# Antibody variants against a Negativicutes glutaredoxin domain

The target, from a glutaredoxin domain-containing protein of Negativicutes: MKKITVLYMDGCPYCRNAARAMDELEKAYSAYEAVPVEWIEETREGEKAQAFAKEYYYVPSMFVDGAKLYEAKPGESYEECKRCVEAVFQAAVD

The starting antibody Fv: VH: QVQLQESGPGLVKPSETLSLTCTVSGFPVSKYVLHWVRQAPGKGLEWLGVIMKNGNTYYNTPFTSRLTISVDTSKNQFSLKLSSVTAADTAVYYCARVDLFSIAHWGQGTLVTVSS VL: EIVLTQSPDFQSVTPKEKVTITCRASQSVSFFLHWYQQKPDQSPKLLIKHATKLESGIPSRFSGSGSGTDFTLTINSLEAEDAATYYCQQNETNYSTFGQGTKLEIK

Backbone model:
Amino acid sequence: MKKITVLYMDGCPYCRNAARAMDELEKAYSAYEAVPVEWIEETREGEKAQAFAKEYYYVPSMFVDGAKLYEAKPGESYEECKRCVEAVFQAAVD
Amino acid sequence: QVQLQESGPGLVKPSETLSLTCTVSGFPVSKYVLHWVRQAPGKGLEWLGVIMKNGNTYYNTPFTSRLTISVDTSKNQFSLKLSSVTAADTAVYYCARVDLFSIAHWGQGTLVTVSS
Amino acid sequence: EIVLTQSPDFQSVTPKEKVTITCRASQSVSFFLHWYQQKPDQSPKLLIKHATKLESGIPSRFSGSGSGTDFTLTINSLEAEDAATYYCQQNETNYSTFGQGTKLEIK
Repeated sequence: MKKITVLYMDGCPYCRNAARAMDELEKAYSAYEAVPVEWIEETREGEKAQAFAKEYYYVPSMFVDGAKLYEAKPGESYEECKRCVEAVFQAAVD
Repeated sequence: QVQLQESGPGLVKPSETLSLTCTVSGFPVSKYVLHWVRQAPGKGLEWLGVIMKNGNTYYNTPFTSRLTISVDTSKNQFSLKLSSVTAADTAVYYCARVDLFSIAHWGQGTLVTVSS
Repeated sequence: EIVLTQSPDFQSVTPKEKVTITCRASQSVSFFLHWYQQKPDQSPKLLIKHATKLESGIPSRFSGSGSGTDFTLTINSLEAEDAATYYCQQNETNYSTFGQGTKLEIK
């Protein structure tokens, strides 16, 4: 079982959607609830964020084992977000 | 270590402007979402407003004409001004910081009394 | 505006008992519902974030449940130090509200 790393910003609507999608998926599957998730706020004291800084442009962005598996796009729907977040969970559980 | 401390006059006359400063340490104000919340004596918590990292503000509806929240990055402070105060504005005022979509760090609060 | 209504307003409780406090939102807040404890003359303290997630350093006797409009804070074995006022808070958007509070006293 691998850790999901989420780059985010507190005021970002797409980040709120991703958090909502993760919560719904965690409630639907106990295996997803067991996955460790680290949230890194990209604009504050960003030593942790620097390891990822060249690999993404938009937040939220989600990484498993250093690979970016999801990055939000302007205009994406909640359903698109949730589908992508589920793929990230599937990658984390193997 | 994260600390927030409210300061300002404890007594304000009716019709004047209440002005408070939140001085923070352990983090830069410019990189966090920051709230003001108040509590009248014997009453519950009342959300006043928030300032985002980009400077956008969102105010509780009853306060939109009287409330200003601002940031001074050079002093590592953010502030509240509430104009045209009445006795109903007597309260303990708290400044607070968000972590991961929730208010996780609170100042100790400062009592402001509005009285003649 | 999203109104949060807590129940009960006040409860006198005995140590070791299970205590349940509810919070009802006037419209869905998804899981953006948080619980705070406030002891006399102290600042609020975050207990539960995102409806169910226990904040670091908070005793495991506290738990949260619910989603959407109906939320519950549970104290499984009340300690004397848990005498306090409890608030729910929502931030489904950048606008926030608090419930009116639930005061617990030890009897």

Numbering is sequential along each chain and follows no antibody scheme.

The site on the target combines strand residues Y8 and W39, loop residues M9 to C12, T43 and R44, and a helical surface that includes C15, R16, A19, R20 and D23. The heavy chain mainly covers the strands and loops, while the light chain faces the helix.

All structures and outcomes here are model predictions, so experiments might show something different. Each variant is built on and compared with the reference, the best design so far, beginning with the starting Fv.

## Variant 1

Would heavy-chain F27->N, Y32->D and F101->I together count as an affinity-maturing change?

Prediction: No, they erode affinity severely, and none is kept.

In the reference, heavy-chain F101 lies against target Y8, D10, C15 and W39, heavy-chain Y32 rests on target R44, and heavy-chain F27 makes no consistent contact. The variant cannot be placed reliably on the target. Losing aromatic packing is a plausible cause, but no single substitution can be blamed.

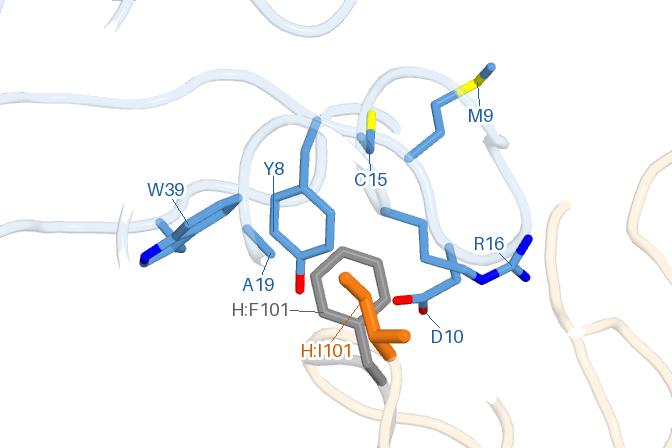
Heavy-chain F101->I, with the old side chain gray, the new one orange, and target residues including Y8, D10, C15 and W39 blue. The close-ups each come from a single predicted structure, whose polar contacts are dashed; only those that persist from model to model count as bonds in the text.

## Variant 2

Is binding lost with heavy-chain L100->F?

Prediction: No, there is a large gain, and this variant becomes the reference.

Like leucine, phenylalanine at this CDR-H3 position contacts target Y8 and W39 and hydrogen-bonds through its backbone to target D10. Its broad ring probably fits the two aromatic neighbours better. The gain comes although a backbone hydrogen bond to target Y8 disappears, heavy-chain F101 leaves target W39, and heavy-chain K53 now lies near target R44, another positive charge.

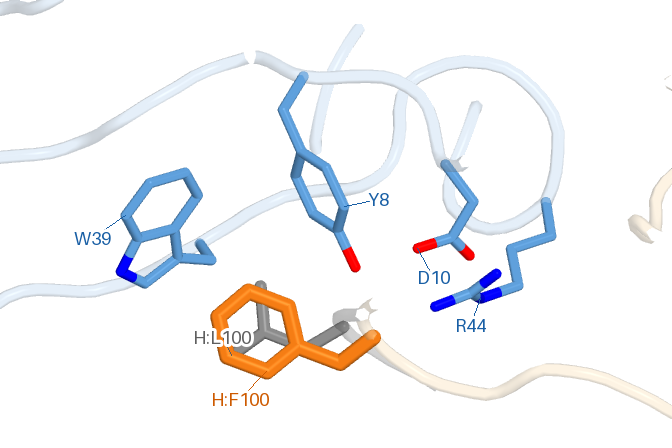
Heavy-chain L100->F beside target Y8, D10, W39 and R44.

## Variant 3

Is it correct to say that light-chain F32->L outperforms the reference in binding the target?

Prediction: Incorrect; it underperforms by a wide margin, so phenylalanine stays.

This CDR-L1 ring lies against target R16 and R20. Aromatic faces interact favorably with the flat, positive end of arginine, which leucine cannot match. That may explain the drop, though the variant yields no dependable bound structure to inspect.

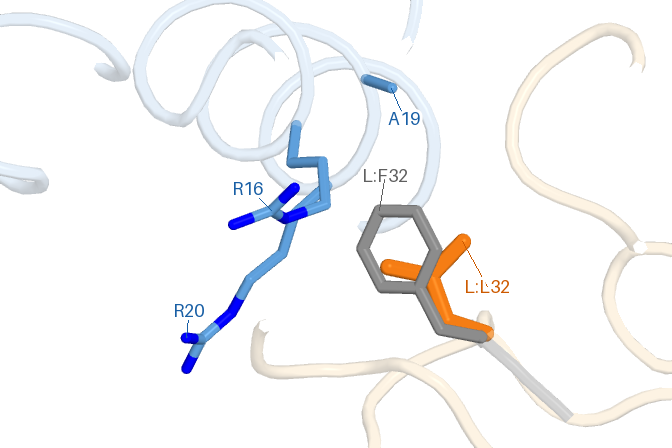
Light-chain F32->L near target R16, A19 and R20.

## Variant 4

Would heavy-chain F100->I be considered affinity-maturing?

Prediction: No, it erodes affinity sharply, and the reference stands.

The substitution removes the ring that meets target Y8 and W39, and the resulting complex is too uncertain to assign contacts. Isoleucine is also hydrophobic, but it is smaller and branches next to the backbone, suggesting that shape matters at this patch.

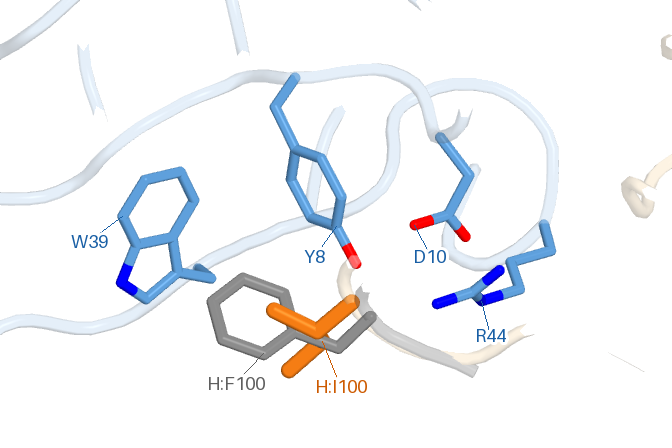
Heavy-chain F100->I with target Y8, D10, W39 and R44.

## Variant 5

Is binding lost with heavy-chain M52->L?

Prediction: No, it improves, and leucine is carried forward.

Both side chains only graze target G11 from CDR-H2, so the contacts do not explain the gain. Leucine is less flexible than methionine and may cost less to hold in place.

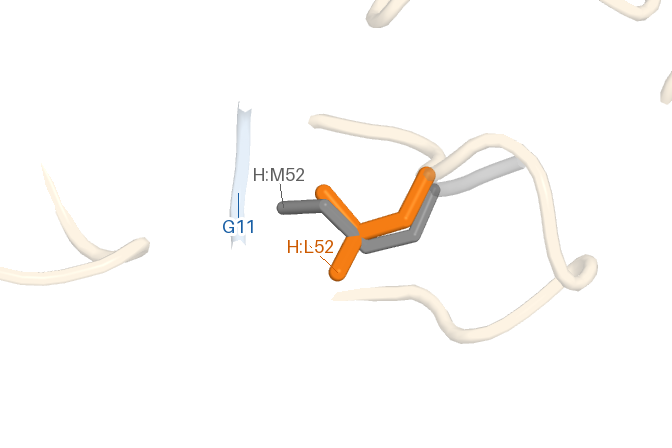
Heavy-chain M52->L next to target G11.

## Variant 6

Is it correct that combining heavy-chain K31->D with light-chain E92->D and T93->E outperforms the reference?

Prediction: Incorrect; it falls far short, and all three are dropped.

Heavy-chain position 31 stays against target R44. In CDR-L3, light-chain position 92 loses its salt bridge to target R20 and position 93 its backbone hydrogen bond to target R16; both new residues merely brush that R16. Light-chain F32 also leaves target R20. Aspartate may be too short to replace glutamate in the salt bridge, but the three effects cannot be separated.

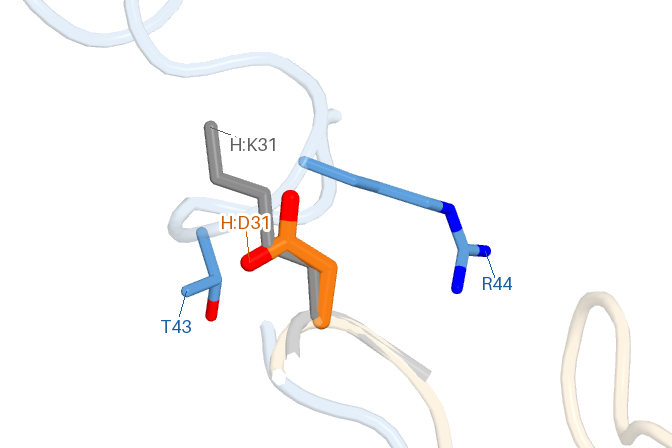
Heavy-chain K31->D beside target T43 and R44.

## Variant 7

Would light-chain N91->S be an affinity-maturing change?

Prediction: No, affinity stays about flat, and the reference is unchanged.

Asparagine and serine both hydrogen-bond to target R16 through the CDR-L3 backbone. Because that bond does not use the side chain, it probably tolerates a swap between small polar residues.

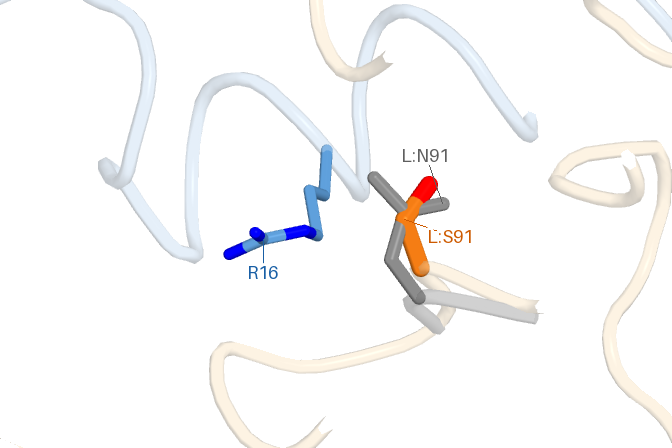
Light-chain N91->S next to target R16.

## Variant 8

Is binding lost with heavy-chain K53->E?

Prediction: No, it strengthens, making this the new reference.

The CDR-H2 lysine forms a salt bridge with target E41 and a hydrogen bond with T43, but sits near the target's positive R44. Glutamate instead contacts target M9 and hydrogen-bonds to the backbone of D10 and G11. Elsewhere, heavy-chain F101 gains packing against target D10, while light-chain T93 loses its bond to target R16. The new contacts and relief of repulsion may outweigh both the lost bonds and the nearness of the target's acidic D10 and E41.

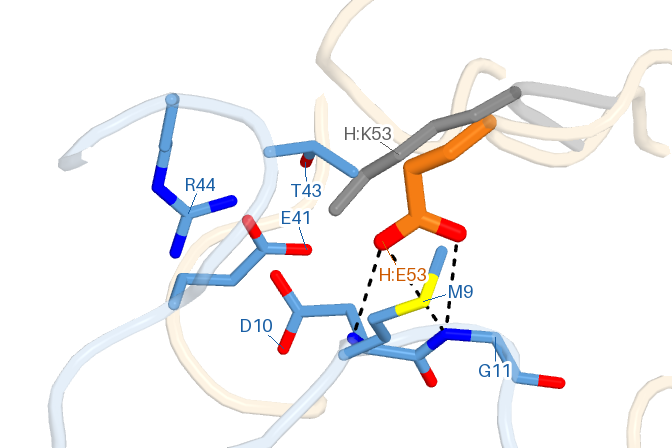
Heavy-chain K53->E among target M9, D10, G11, E41, T43 and R44.

## Variant 9

Is it correct to say that heavy-chain E53->M binds better than the reference?

Prediction: Incorrect; performance is on par, and glutamate is retained.

Methionine gives up glutamate's hydrogen bonds, escapes its charge conflict, and lies against target M9, D10, E41 and T43. Light-chain T93 regains its bond to target R16 and light-chain N94 packs against target G11, while heavy-chain F101 loses packing with target D10. These trades appear to cancel, suggesting that position 53 needs no negative charge.

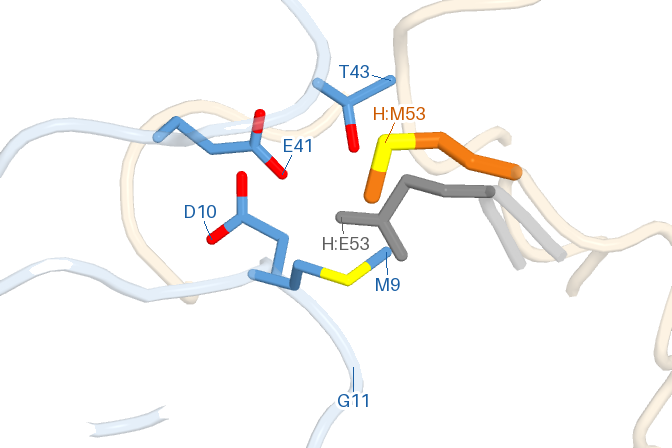
Heavy-chain E53->M among target M9, D10, G11, E41 and T43.

## Variant 10

Would heavy-chain K31->Q and F100->L, together with light-chain F31->Y, mature affinity?

Prediction: No, they erode it greatly, and none is adopted.

Heavy-chain position 31 still meets target T43 and R44 but loses its backbone hydrogen bond to T43. Light-chain position 31 shifts along the target helix from A19 and D23 to E24 and K27. Heavy-chain L100 keeps phenylalanine's partners, and heavy-chain F101 returns to target W39. Variant 2 suggests that leucine contributes to the loss, although its share here is unknown.

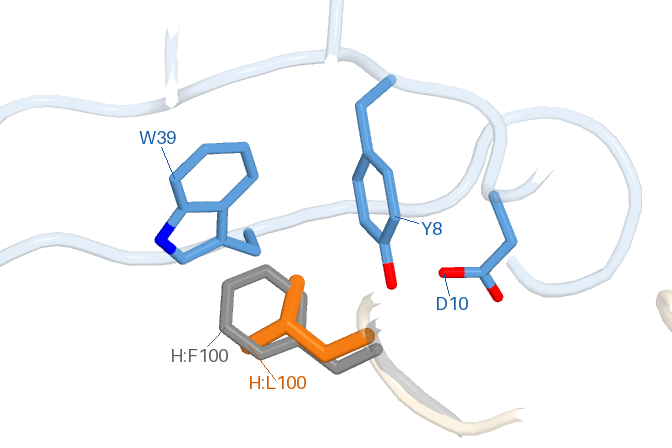
Heavy-chain F100->L beside target Y8, D10 and W39.

## Variant 11

Is binding lost with heavy-chain V33->R?

Prediction: Yes, it declines steeply, so valine stays.

This CDR-H1 valine sits against target D10. Arginine could in principle pair with that aspartate, yet no trustworthy bound arrangement emerges. The long side chain may not fit, or it may be repelled by nearby target R16.

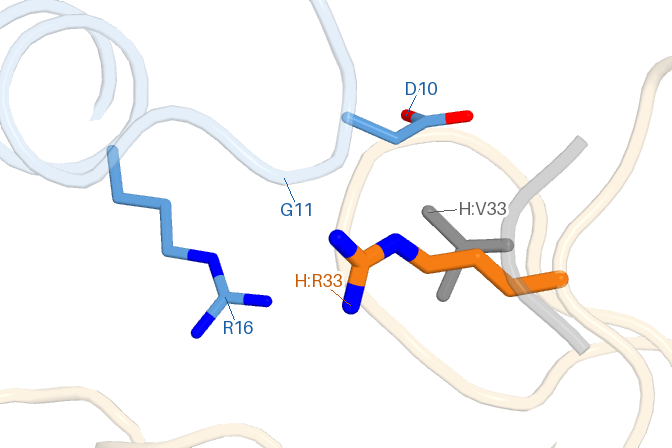
Heavy-chain V33->R near target D10, G11 and R16.

## Variant 12

Is it correct that light-chain F31->A outperforms the reference?

Prediction: Incorrect; it underperforms and is set aside.

The CDR-L1 phenylalanine covers A19 and D23 on the target helix, whereas alanine scarcely reaches D23. The likely cost is the packing surface that the ring supplies.

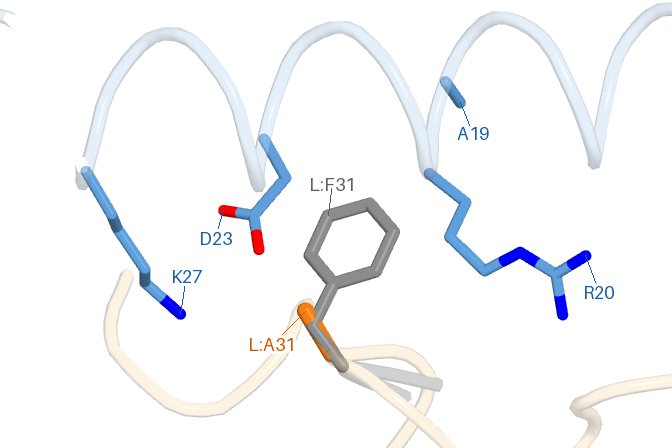
Light-chain F31->A with target A19, R20, D23 and K27.

## Variant 13

Would heavy-chain F100->V count as affinity-maturing?

Prediction: No, affinity drops a great deal, and phenylalanine remains.

Valine keeps the backbone hydrogen bond to target D10 and the contact with target W39, but no longer reaches target Y8. Heavy-chain K31 gains a backbone hydrogen bond to target R44 and heavy-chain F101 meets target W39, without making up the difference. As with leucine and isoleucine, an aliphatic side chain seems a poor substitute for the ring.

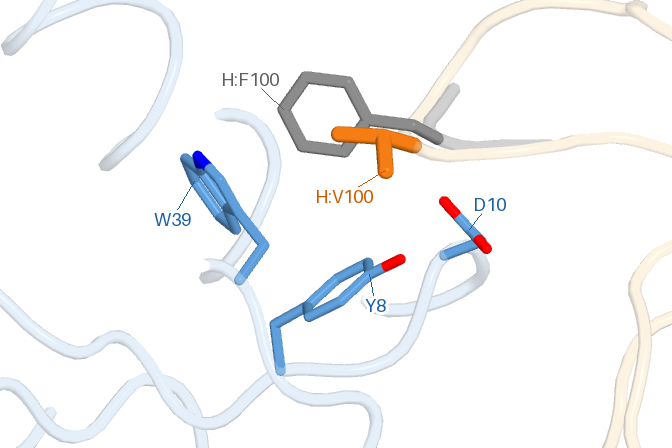
Heavy-chain F100->V beside target Y8, D10 and W39.

## Variant 14

Is binding lost with heavy-chain E53->T and S102->T plus light-chain N91->S?

Prediction: No, it improves, and all three enter the reference.

Heavy-chain T53 rests on target T43, giving up glutamate's contacts with target M9 to G11 and removing a negative charge near target D10 and E41. Heavy-chain position 102 has no lasting target contact before or after. Light-chain position 91 keeps its backbone hydrogen bond to target R16, and light-chain T93 regains its own. Charge relief may help, but uncharged methionine brings no gain in variant 9, and N91->S alone is neutral in variant 7. The credit belongs to the combination.

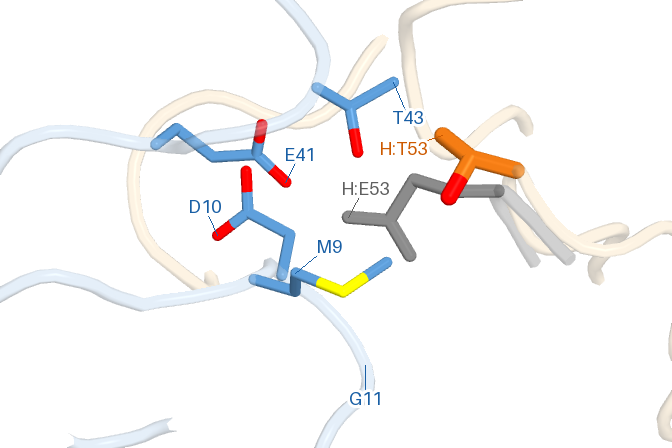
Heavy-chain E53->T among target M9, D10, G11, E41 and T43.

## Variant 15

Is it correct to say that heavy-chain S30->D outperforms the reference?

Prediction: Incorrect; the two are about level, and serine is kept.

Either residue makes only glancing contact with target T43. This CDR-H1 position lies at the rim of the interface, where an added charge probably remains in water.

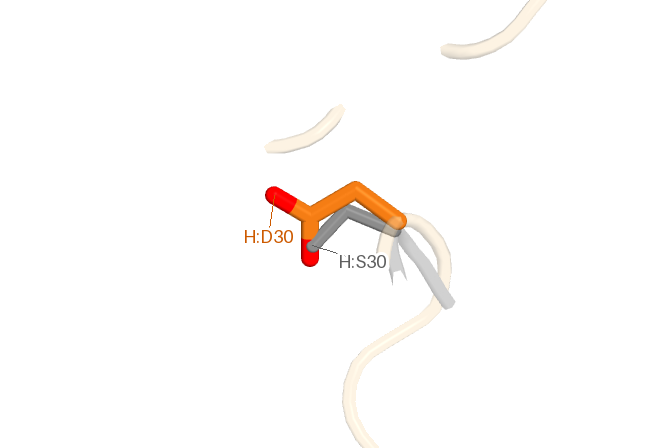
Heavy-chain S30->D, with no target residue close enough to be drawn.

## Variant 16

Would light-chain S91->W be considered an affinity-maturing change?

Prediction: No, it erodes affinity, and the reference holds.

Tryptophan preserves the backbone hydrogen bond to target R16 and adds packing against it. However, light-chain F32 leaves target R20, and light-chain T93 and N94 lose their hydrogen bonds to target R16 and G11, respectively. The bulky ring seems to win its contact by displacing its neighbours.

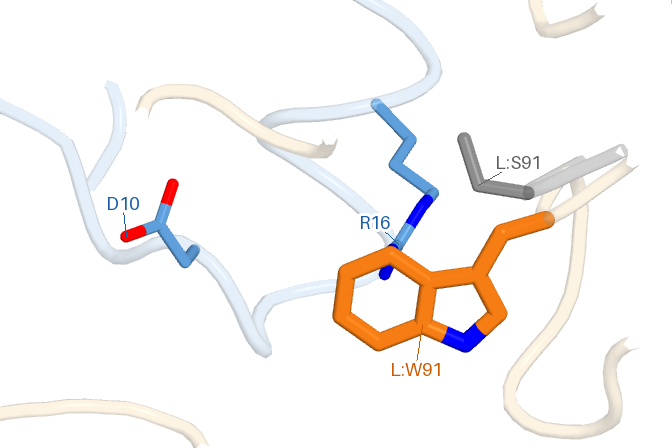
Light-chain S91->W near target D10 and R16.

## Variant 17

Is binding lost with heavy-chain F101->L?

Prediction: Yes, binding declines, and the substitution is not kept.

This CDR-H3 phenylalanine nestles among target Y8, D10, C15 and R16. Leucine retains only the backbone hydrogen bond to target D10, and heavy-chain F100 loses its own bond to that residue. The ring probably both fills this space and steadies the loop.

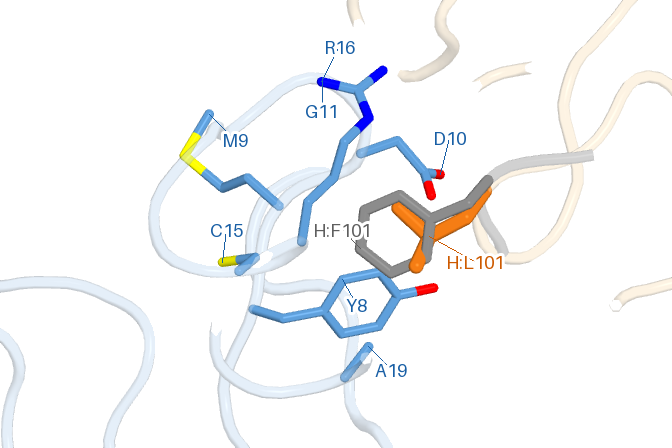
Heavy-chain F101->L with target residues including Y8, D10, C15 and R16.

## What this target wants from a binder

The best design overall is variant 14: VH: QVQLQESGPGLVKPSETLSLTCTVSGFPVSKYVLHWVRQAPGKGLEWLGVILTNGNTYYNTPFTSRLTISVDTSKNQFSLKLSSVTAADTAVYYCARVDFFTIAHWGQGTLVTVSS VL: EIVLTQSPDFQSVTPKEKVTITCRASQSVSFFLHWYQQKPDQSPKLLIKHATKLESGIPSRFSGSGSGTDFTLTINSLEAEDAATYYCQQSETNYSTFGQGTKLEIK

It differs from the start by heavy-chain M52->L, K53->T, L100->F and S102->T, and light-chain N91->S. It is predicted to bind far better than the starting Fv, and its interface is modelled with confidence.

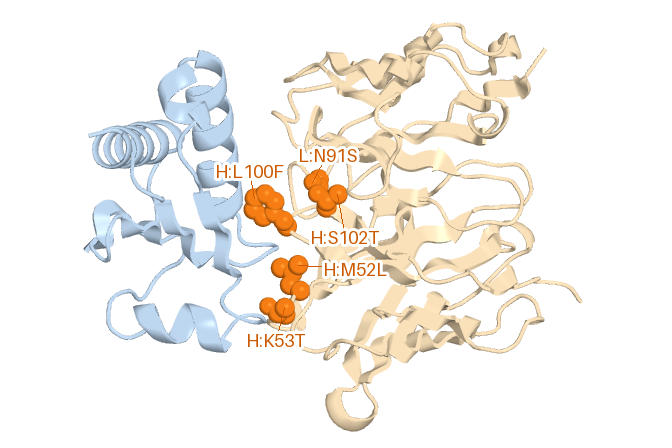
The final complex, with the target pale blue, the antibody pale orange, and side chains that differ from the start as orange spheres.

The predictions favor an aromatic centre. Heavy-chain F100 meets target Y8 and W39, heavy-chain F101 sits among target Y8, D10, C15 and R16, and both backbones hydrogen-bond to target D10. Along the helix, they favor rings at light-chain 31, over target A19 and D23, and at light-chain 32, against target R16 and R20. The salt bridge from light-chain E92 to target R20 also looks worth keeping, although no variant tests it alone.

Around this centre, the predictions favor modest side chains: valine at heavy-chain 33, leucine at heavy-chain 52, and serine or asparagine at light-chain 91, where the CDR-L3 backbone holds target R16. Heavy-chain 53 accepts glutamate, methionine or, in combination, threonine, while lysine does less well near target R44.

The changes they advise against are replacing these interface rings with smaller aliphatic side chains, putting arginine at heavy-chain 33, and crowding light-chain 91 with tryptophan.